# Reshaping a minibinder for an HPt domain-containing protein

The target was an HPt domain-containing protein from Alphaproteobacteria.

Target sequence: MRGPIDLAHLSRQTLGDHNLELEVLRLFDEMSHVYYGRLETSTTVPDLLTNLHTLKGAAAGIGAFGLAELARVTESELRAGAPVNPERIDDLHVAVEELSAFIAQRLRQQDAA

Starting binder: STPEETIARIKRAQKVDKKKIKELKEKLESGSSENIEEDKDILKFVKDLYAFFEDMKQYIKSQ

Predicted complex (target, then binder):
């Protein structure tokens, strides 16, 4: 079963600091919704590209590589002159919500331990 | 954790990121890399994380 975040990656990048790992996950959950909201309300191609780049970078940074790839593909299509594909935007939303659920589950497991 | 404690932890992680970036750049520039493509991928990855850590600090400060 694939998880939406590569936790081994995240653990290496947070230096084995479990408290930092949890804070990074909590912050990413908040920030990804902000980034998606900006993406959803973007009305020009330059704004879309800026918001996709931001989402891609944040996702890659924490090991959410599936979300980063969706953002990259969407960004690439727009740079090639394709109109924005609403299915891509919907897929990004679903991915953000799946990450949110995964993070919530992870935080509950760590609190229970 | 307070916002200040979280920012301090992020800054410590960024120092490690900076050291790793310097290390990989030197390895690639000197020709001592055993696997050039792998080291380039790692370098990009650490740079992306460093940038995201900057974004997190700004987000915390904006709260």
């Amino acid at each position: 079963m694939r998880g939406p975040i590569d936790l081994a990656h995240l653990s290496r990048q947070t230096l084995g600091d479990h408290n930092l790992e949890l804070e990074v996950l909590r912050l990413f959950d908040e920030m990804s919704h902000v980034y998606y909201g900006r993406l959803e309300t973007s009305t020009t191609v330059p704004d879309l590209l800026t918001n996709l780049h931001t989402l891609k970078g944040a996702a890659a940074g924490i090991g959410a590589f599936g979300l980063a790839e969706l953002a990259r593909v969407t960004e690439s299509e727009l740079r090639a002159g394709a109109p924005v594909n609403p299915e891509r935007i919907d897929d990004l939303h679903v991915a953000v919500e799946e990450l949110s659920a995964f993070i919530a589950q992870r935080l509950r497991q760590q609190d229970a331990a | 954790s307070t916002p200040e404690e979280t920012i301090a932890r992020i800054k410590r992680a960024q120092k490690v990121d900076k050291k790793k970036i310097k290390e990989l750049k030197e390895k690639l520039e000197s020709g001592s890399s055993e696997n050039i493509e792998e080291d380039k991928d790692i370098l990009k990855f650490v740079k992306d994380l460093y940038a995201f850590f900057e974004d997190m600090k700004q987000y915390i400060k904006s709260q």

All structures and outcomes here were predicted by a model, and none was measured.

## 1. Phe53 to Arg

Replacing binder Phe53, in helix 2, with Arg was predicted to be deleterious. The ring had rested against target Val24, a nonpolar neighbor that probably suited a charged side chain less well. The mutant could not be placed reliably.

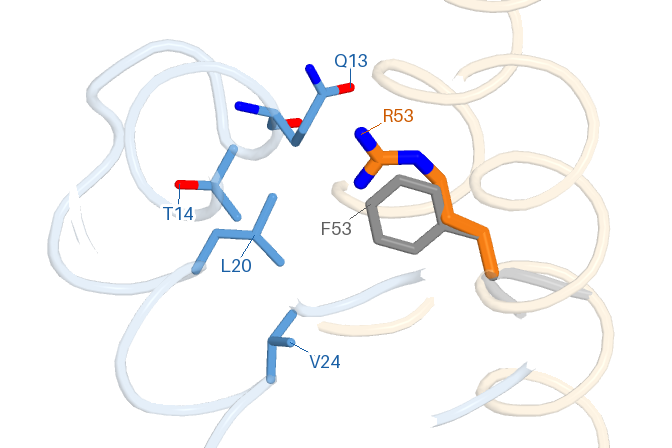
Phe53 (gray) to Arg (orange), laid onto the earlier pose, with target Gln13, Thr14, Leu20 and Val24 in blue. These views use one predicted model apiece and draw its polar contacts as dashes; the text counts only contacts that most of the models share.

## 2. Ser1 to Asn

Ser1 to Asn was predicted to be neutral, so the starting design remained the incumbent. This terminal loop residue had only grazed target Glu23, suggesting there was little to lose, although the mutant's pose was uncertain.

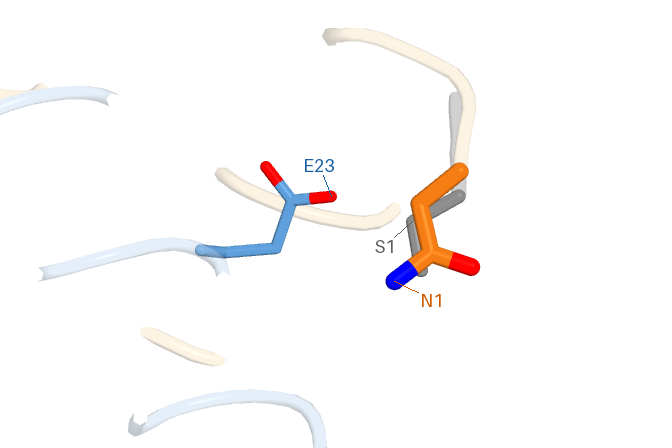
Ser1 to Asn, with target Glu23.

## 3. Tyr59 to Asn

With Tyr59 to Asn, computed binding went down. Late in helix 2, the tyrosine had lain against target Leu27, Glu30 and Met31 and hydrogen-bonded to Glu30. Asparagine was probably too short to do both jobs, though no dependable pose emerged.

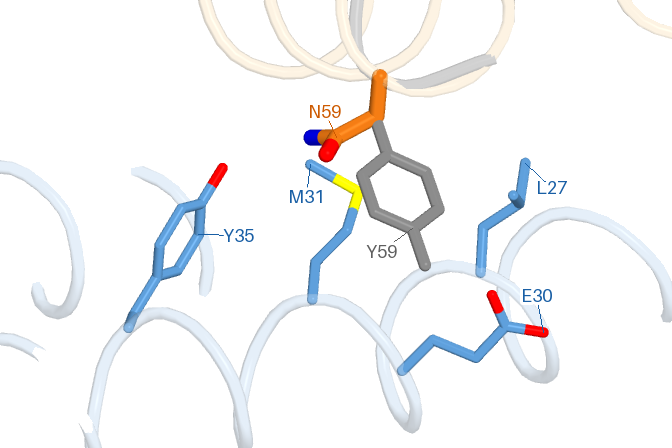
Tyr59 to Asn on the earlier pose, with target Leu27, Glu30, Met31 and Tyr35.

## 4. Phe52 to Glu

The calculation disfavored Phe52 to Glu. This helix 2 ring had nestled among target Phe28, Met31, Ala58 and Ile62. The new arrangement was unclear, but burying a carboxylate among such greasy residues would likely be costly.

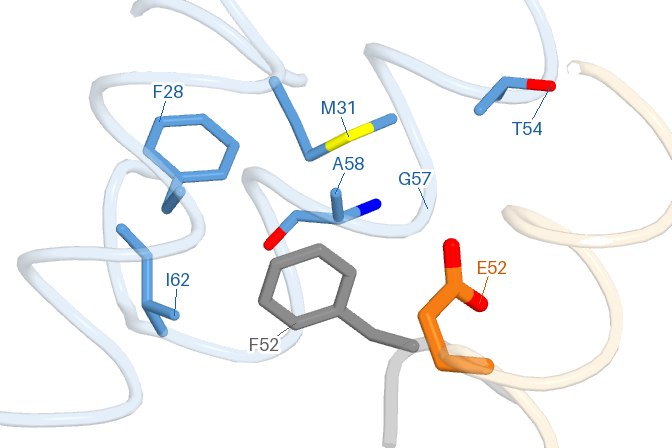
Phe52 to Glu, with target residues including Phe28, Met31, Ala58 and Ile62.

## 5. Thr6 to Asn

Thr6 to Asn, in helix 1, came out behind in the prediction. Threonine had merely brushed target Glu23 and Leu27, and the mutant had no trustworthy pose, so the contacts left the loss unexplained.

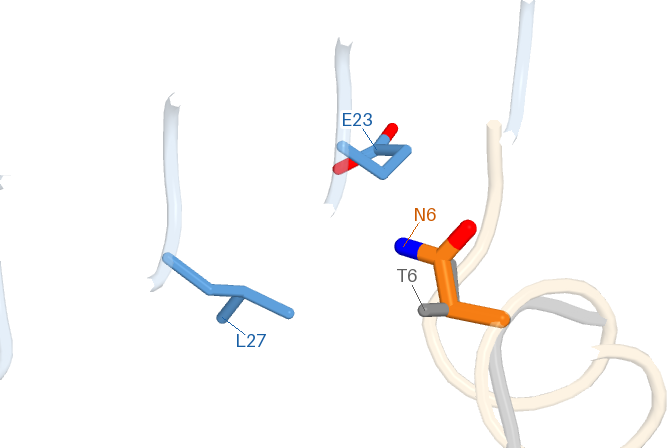
Thr6 to Asn on the earlier pose, with target Glu23 and Leu27.

## 6. Thr6 to His

Thr6 to His also lowered computed binding, again without a reliable placement. Two dissimilar replacements falling behind hinted that threonine's compact, branched shape suited the space beside target Glu23 and Leu27.

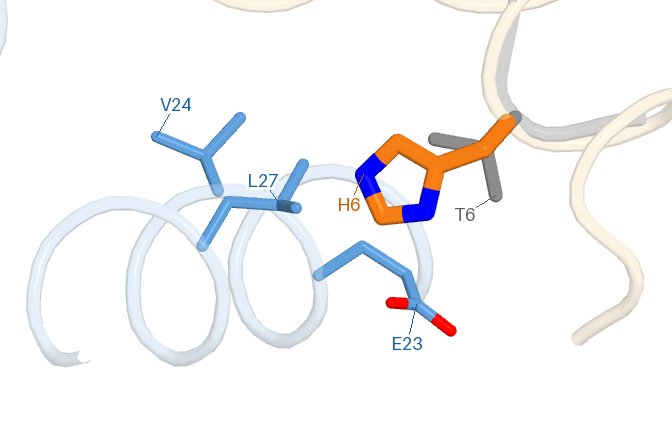
Thr6 to His on the earlier pose, with target Glu23, Val24 and Leu27.

## 7. Ile42 to Asn

Ile42 to Asn, in helix 2, was predicted to be beneficial, and the mutant became the incumbent. Neither side chain touched the target consistently. Far away, binder Thr6 gained a hydrogen bond to target Glu23, but no local contact explained the benefit.

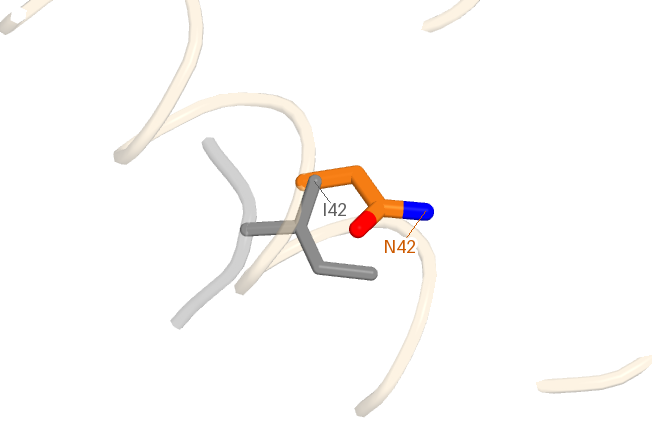
Ile42 to Asn, with no target residue close enough to draw.

## 8. Ile60 to Arg

Computed binding fell with Ile60 to Arg. Near the end of helix 2, isoleucine had leaned on target Leu27, whereas arginine found no lasting partner. Losing that hydrophobic pairing apparently outweighed a new contact between binder Phe45 and target Gln13.

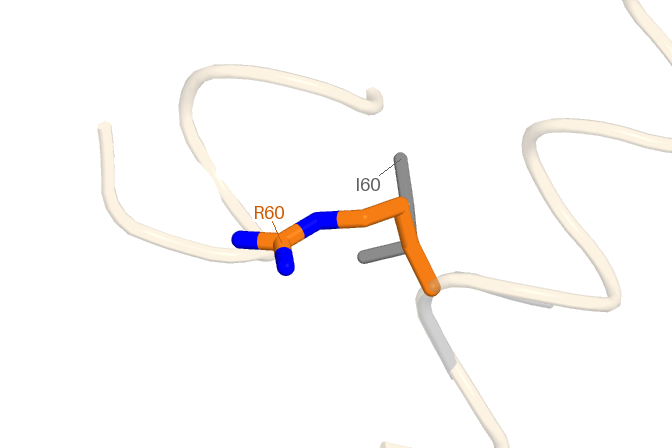
Ile60 to Arg, with the old binder laid onto the new pose and no target residue near enough to draw.

## 9. Val46 to Tyr

The calculation favored Val46 to Tyr, which was carried forward. Both side chains only skimmed target Gln13 from helix 2, so the gain may have been indirect.

Binder Phe45 settled against target Gln13, and binder Asp55 hydrogen-bonded to target Tyr35. On the other hand, binder Ser1 and Thr6 lost hydrogen bonds to target Glu23, binder Phe52 left target Met31, and binder Lys44 approached the like-charged target Lys56.

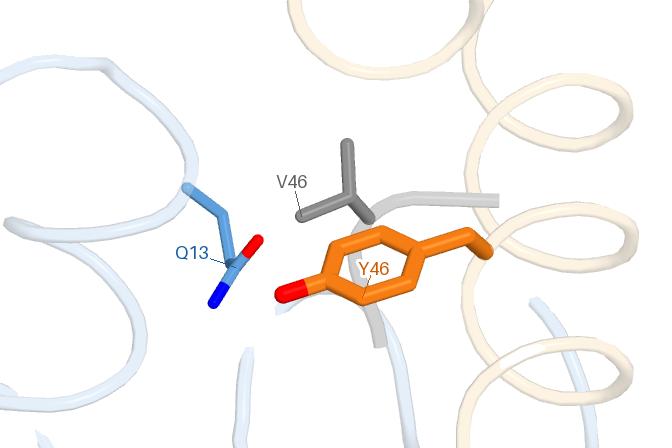
Val46 to Tyr, with target Gln13.

## 10. Arg9 to Phe

Arg9 to Phe was predicted to be strongly deleterious. From helix 1, arginine had formed a salt bridge with target Asp17 while lying against target Leu20. Phenylalanine offered a nonpolar surface but no charge, making the salt bridge the likely loss, though the mutant's pose was unresolved.

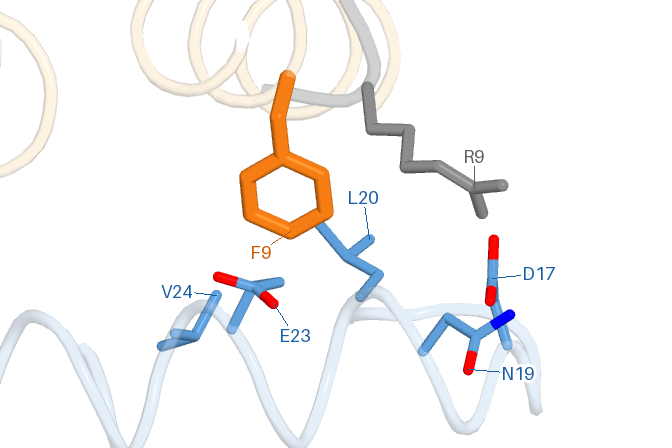
Arg9 to Phe, with target Asp17, Asn19, Leu20, Glu23 and Val24.

## 11. Val16 to Lys

Val16 to Lys sent computed binding sharply down. Lysine kept valine's contact with target Leu15, but elsewhere on helix 1, binder Ala13 lost that leucine and binder Arg9 lost its salt bridge to target Asp17. A long, charged side chain seemingly unsettled this patch, even though binder Tyr46 now met target Gln13 and binder Lys44 moved away from target Lys56.

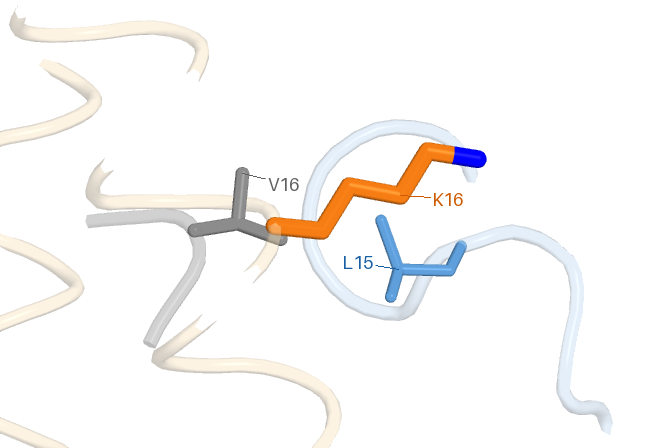
Val16 to Lys, with target Leu15.

## 12. Leu49 to Ser

Leu49 to Ser came out far ahead in the prediction and became the incumbent. Leucine had pressed against target Gln13 and Gly61, while serine scarcely reached Gln13.

The smaller residue may have let helix 2 seat differently: binder Asn42 gained a hydrogen bond to target Arg12, binder Phe45 packed against that arginine, and binder Ser1 met target Glu23. Binder Lys44 also drew away from the repelling target Lys56. In exchange, binder Phe52 and Asp55 gave up target Phe28 and Tyr35, respectively.

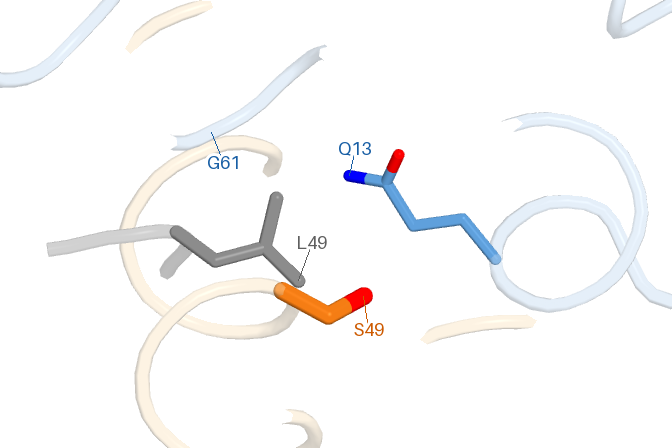
Leu49 to Ser, with target Gln13 and Gly61.

## 13. Phe52 to Leu

With Phe52 to Leu, computed binding went up, and the replacement was kept. Leucine retained the ring's contacts with target Ala58, Gly61 and Ile62 but not Val24. Binder Tyr46 gained a hydrogen bond to target Arg12, while binder Thr6 and Asp48 reached target Glu23 and Ala60, respectively. Unlike the earlier glutamate, leucine trimmed bulk while staying nonpolar, which plausibly eased the fit.

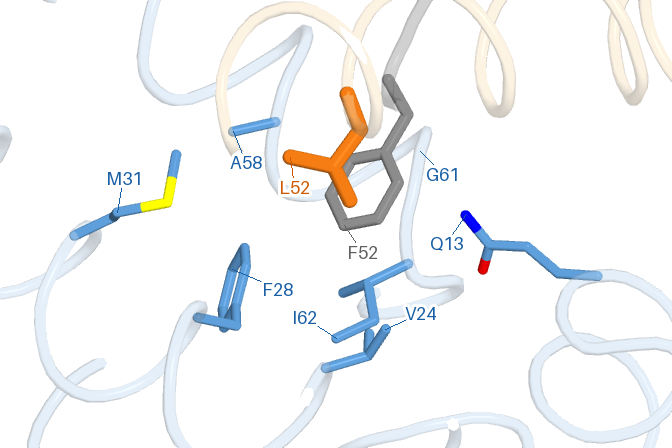
Phe52 to Leu, with target residues including Val24, Ala58, Gly61 and Ile62.

## 14. Asn42 to Trp

Asn42 to Trp came out about level in the prediction, and the incumbent stayed. Tryptophan lay against target Arg12 instead of hydrogen-bonding to it, and binder Tyr46 lost its own bond to that residue. Aromatic packing on the arginine may have roughly repaid the lost polar contacts.

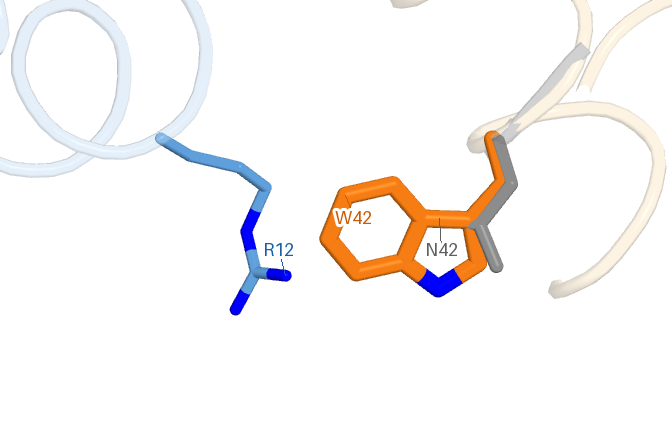
Asn42 to Trp, with target Arg12.

## 15. Ala13 to Val

Ala13 to Val was predicted to be neutral and was not kept. Valine added target Thr14 to the existing Leu15 contact. That extra packing was perhaps offset elsewhere, as binder Thr6 left target Glu23, binder Arg9 lost its salt bridge, and binder Tyr46 lost its hydrogen bond to target Arg12.

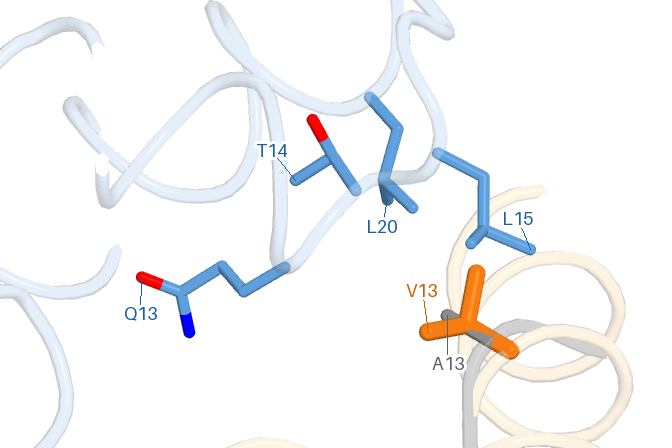
Ala13 to Val, with target Gln13, Thr14, Leu15 and Leu20.

## 16. Arg12 to Met

Changing the binder's own Arg12 to Met left computed binding about the same, and the incumbent stood. Either side chain made only glancing contact with target Leu15, suggesting a peripheral spot on helix 1. Binder Thr6 slipped off target Glu23 without evident cost.

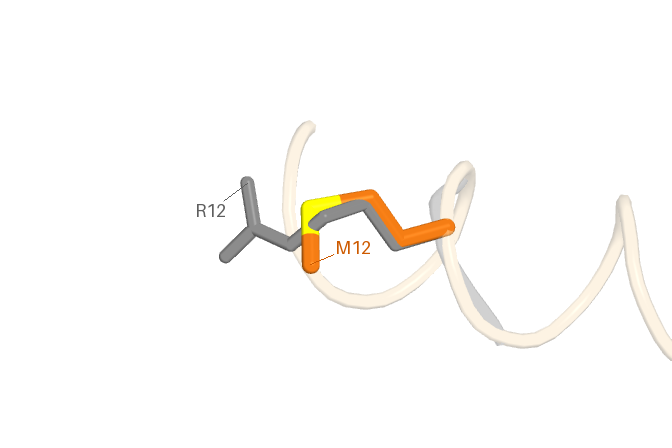
Binder Arg12 to Met, with no target residue close enough to draw.

## 17. Ser49 to Leu

Ser49 to Leu was heavily disfavored by the calculation. Leucine regained target Gly61 and still touched Gln13, but lacked the hydrogen bond that serine by now made to that glutamine.

Binder Phe45, Tyr46 and Leu52 picked up target Phe65, Gln13 and Phe28, respectively, yet binder Asn42 and Phe45 lost target Arg12, and binder Thr6 lost target Glu23. The reversal supported the idea that bulk at position 49 kept helix 2 from engaging the arginine.

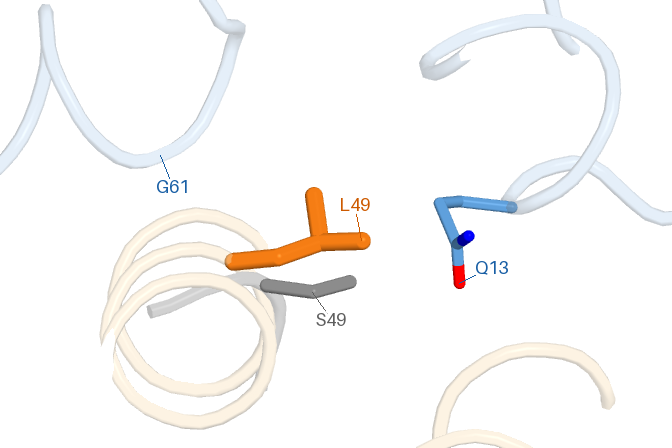
Ser49 to Leu, with target Gln13 and Gly61.

## What this target wants from a binder

The best design was mutant 13, which carried Ile42 to Asn, Val46 to Tyr, Leu49 to Ser and Phe52 to Leu. It came out far ahead of the start in the prediction, with a confidently modelled interface.

Final binder: STPEETIARIKRAQKVDKKKIKELKEKLESGSSENIEEDKDNLKFYKDSYALFEDMKQYIKSQ

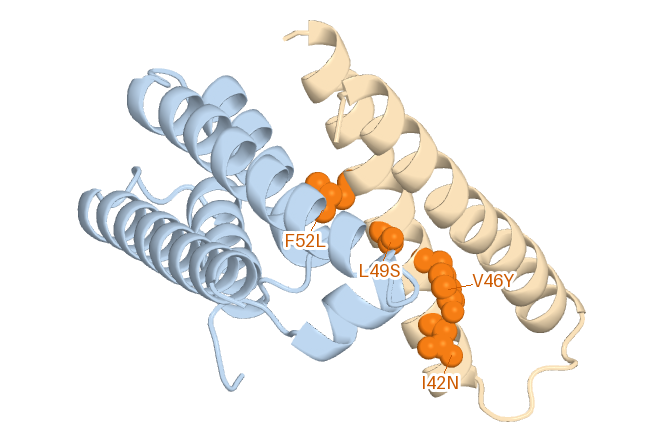
The final complex, with the target pale blue, the binder pale orange and side chains that differ from the start as orange spheres.

On binder helix 1, the predictions favored a compact Thr6 beside target Glu23, a positive Arg9 opposite target Asp17, and small nonpolar residues at 13 and 16 against target Leu15.

On helix 2, they favored hydrophobic side chains over the target's nonpolar face: binder Leu52 on target Ala58, Gly61 and Ile62, and binder Tyr59 and Ile60 on target Leu27, with the tyrosine also bonding to target Glu30. Binder Phe53 ended up against target Gln13. Binder Phe45 and Met56 packed broadly but were never varied. A small, polar Ser49 beside target Gln13 gave the largest predicted gain, and in the final model binder Asn42 and Tyr46 hydrogen-bonded to target Arg12, although Trp served about equally at 42.

The predictions argued against the charged replacements tried at binder positions 16, 52, 53 and 60, and against giving up Arg9's charge or Tyr59's ring. They also favored less bulk at 49 and 52, where larger side chains touched more of the target yet fared worse.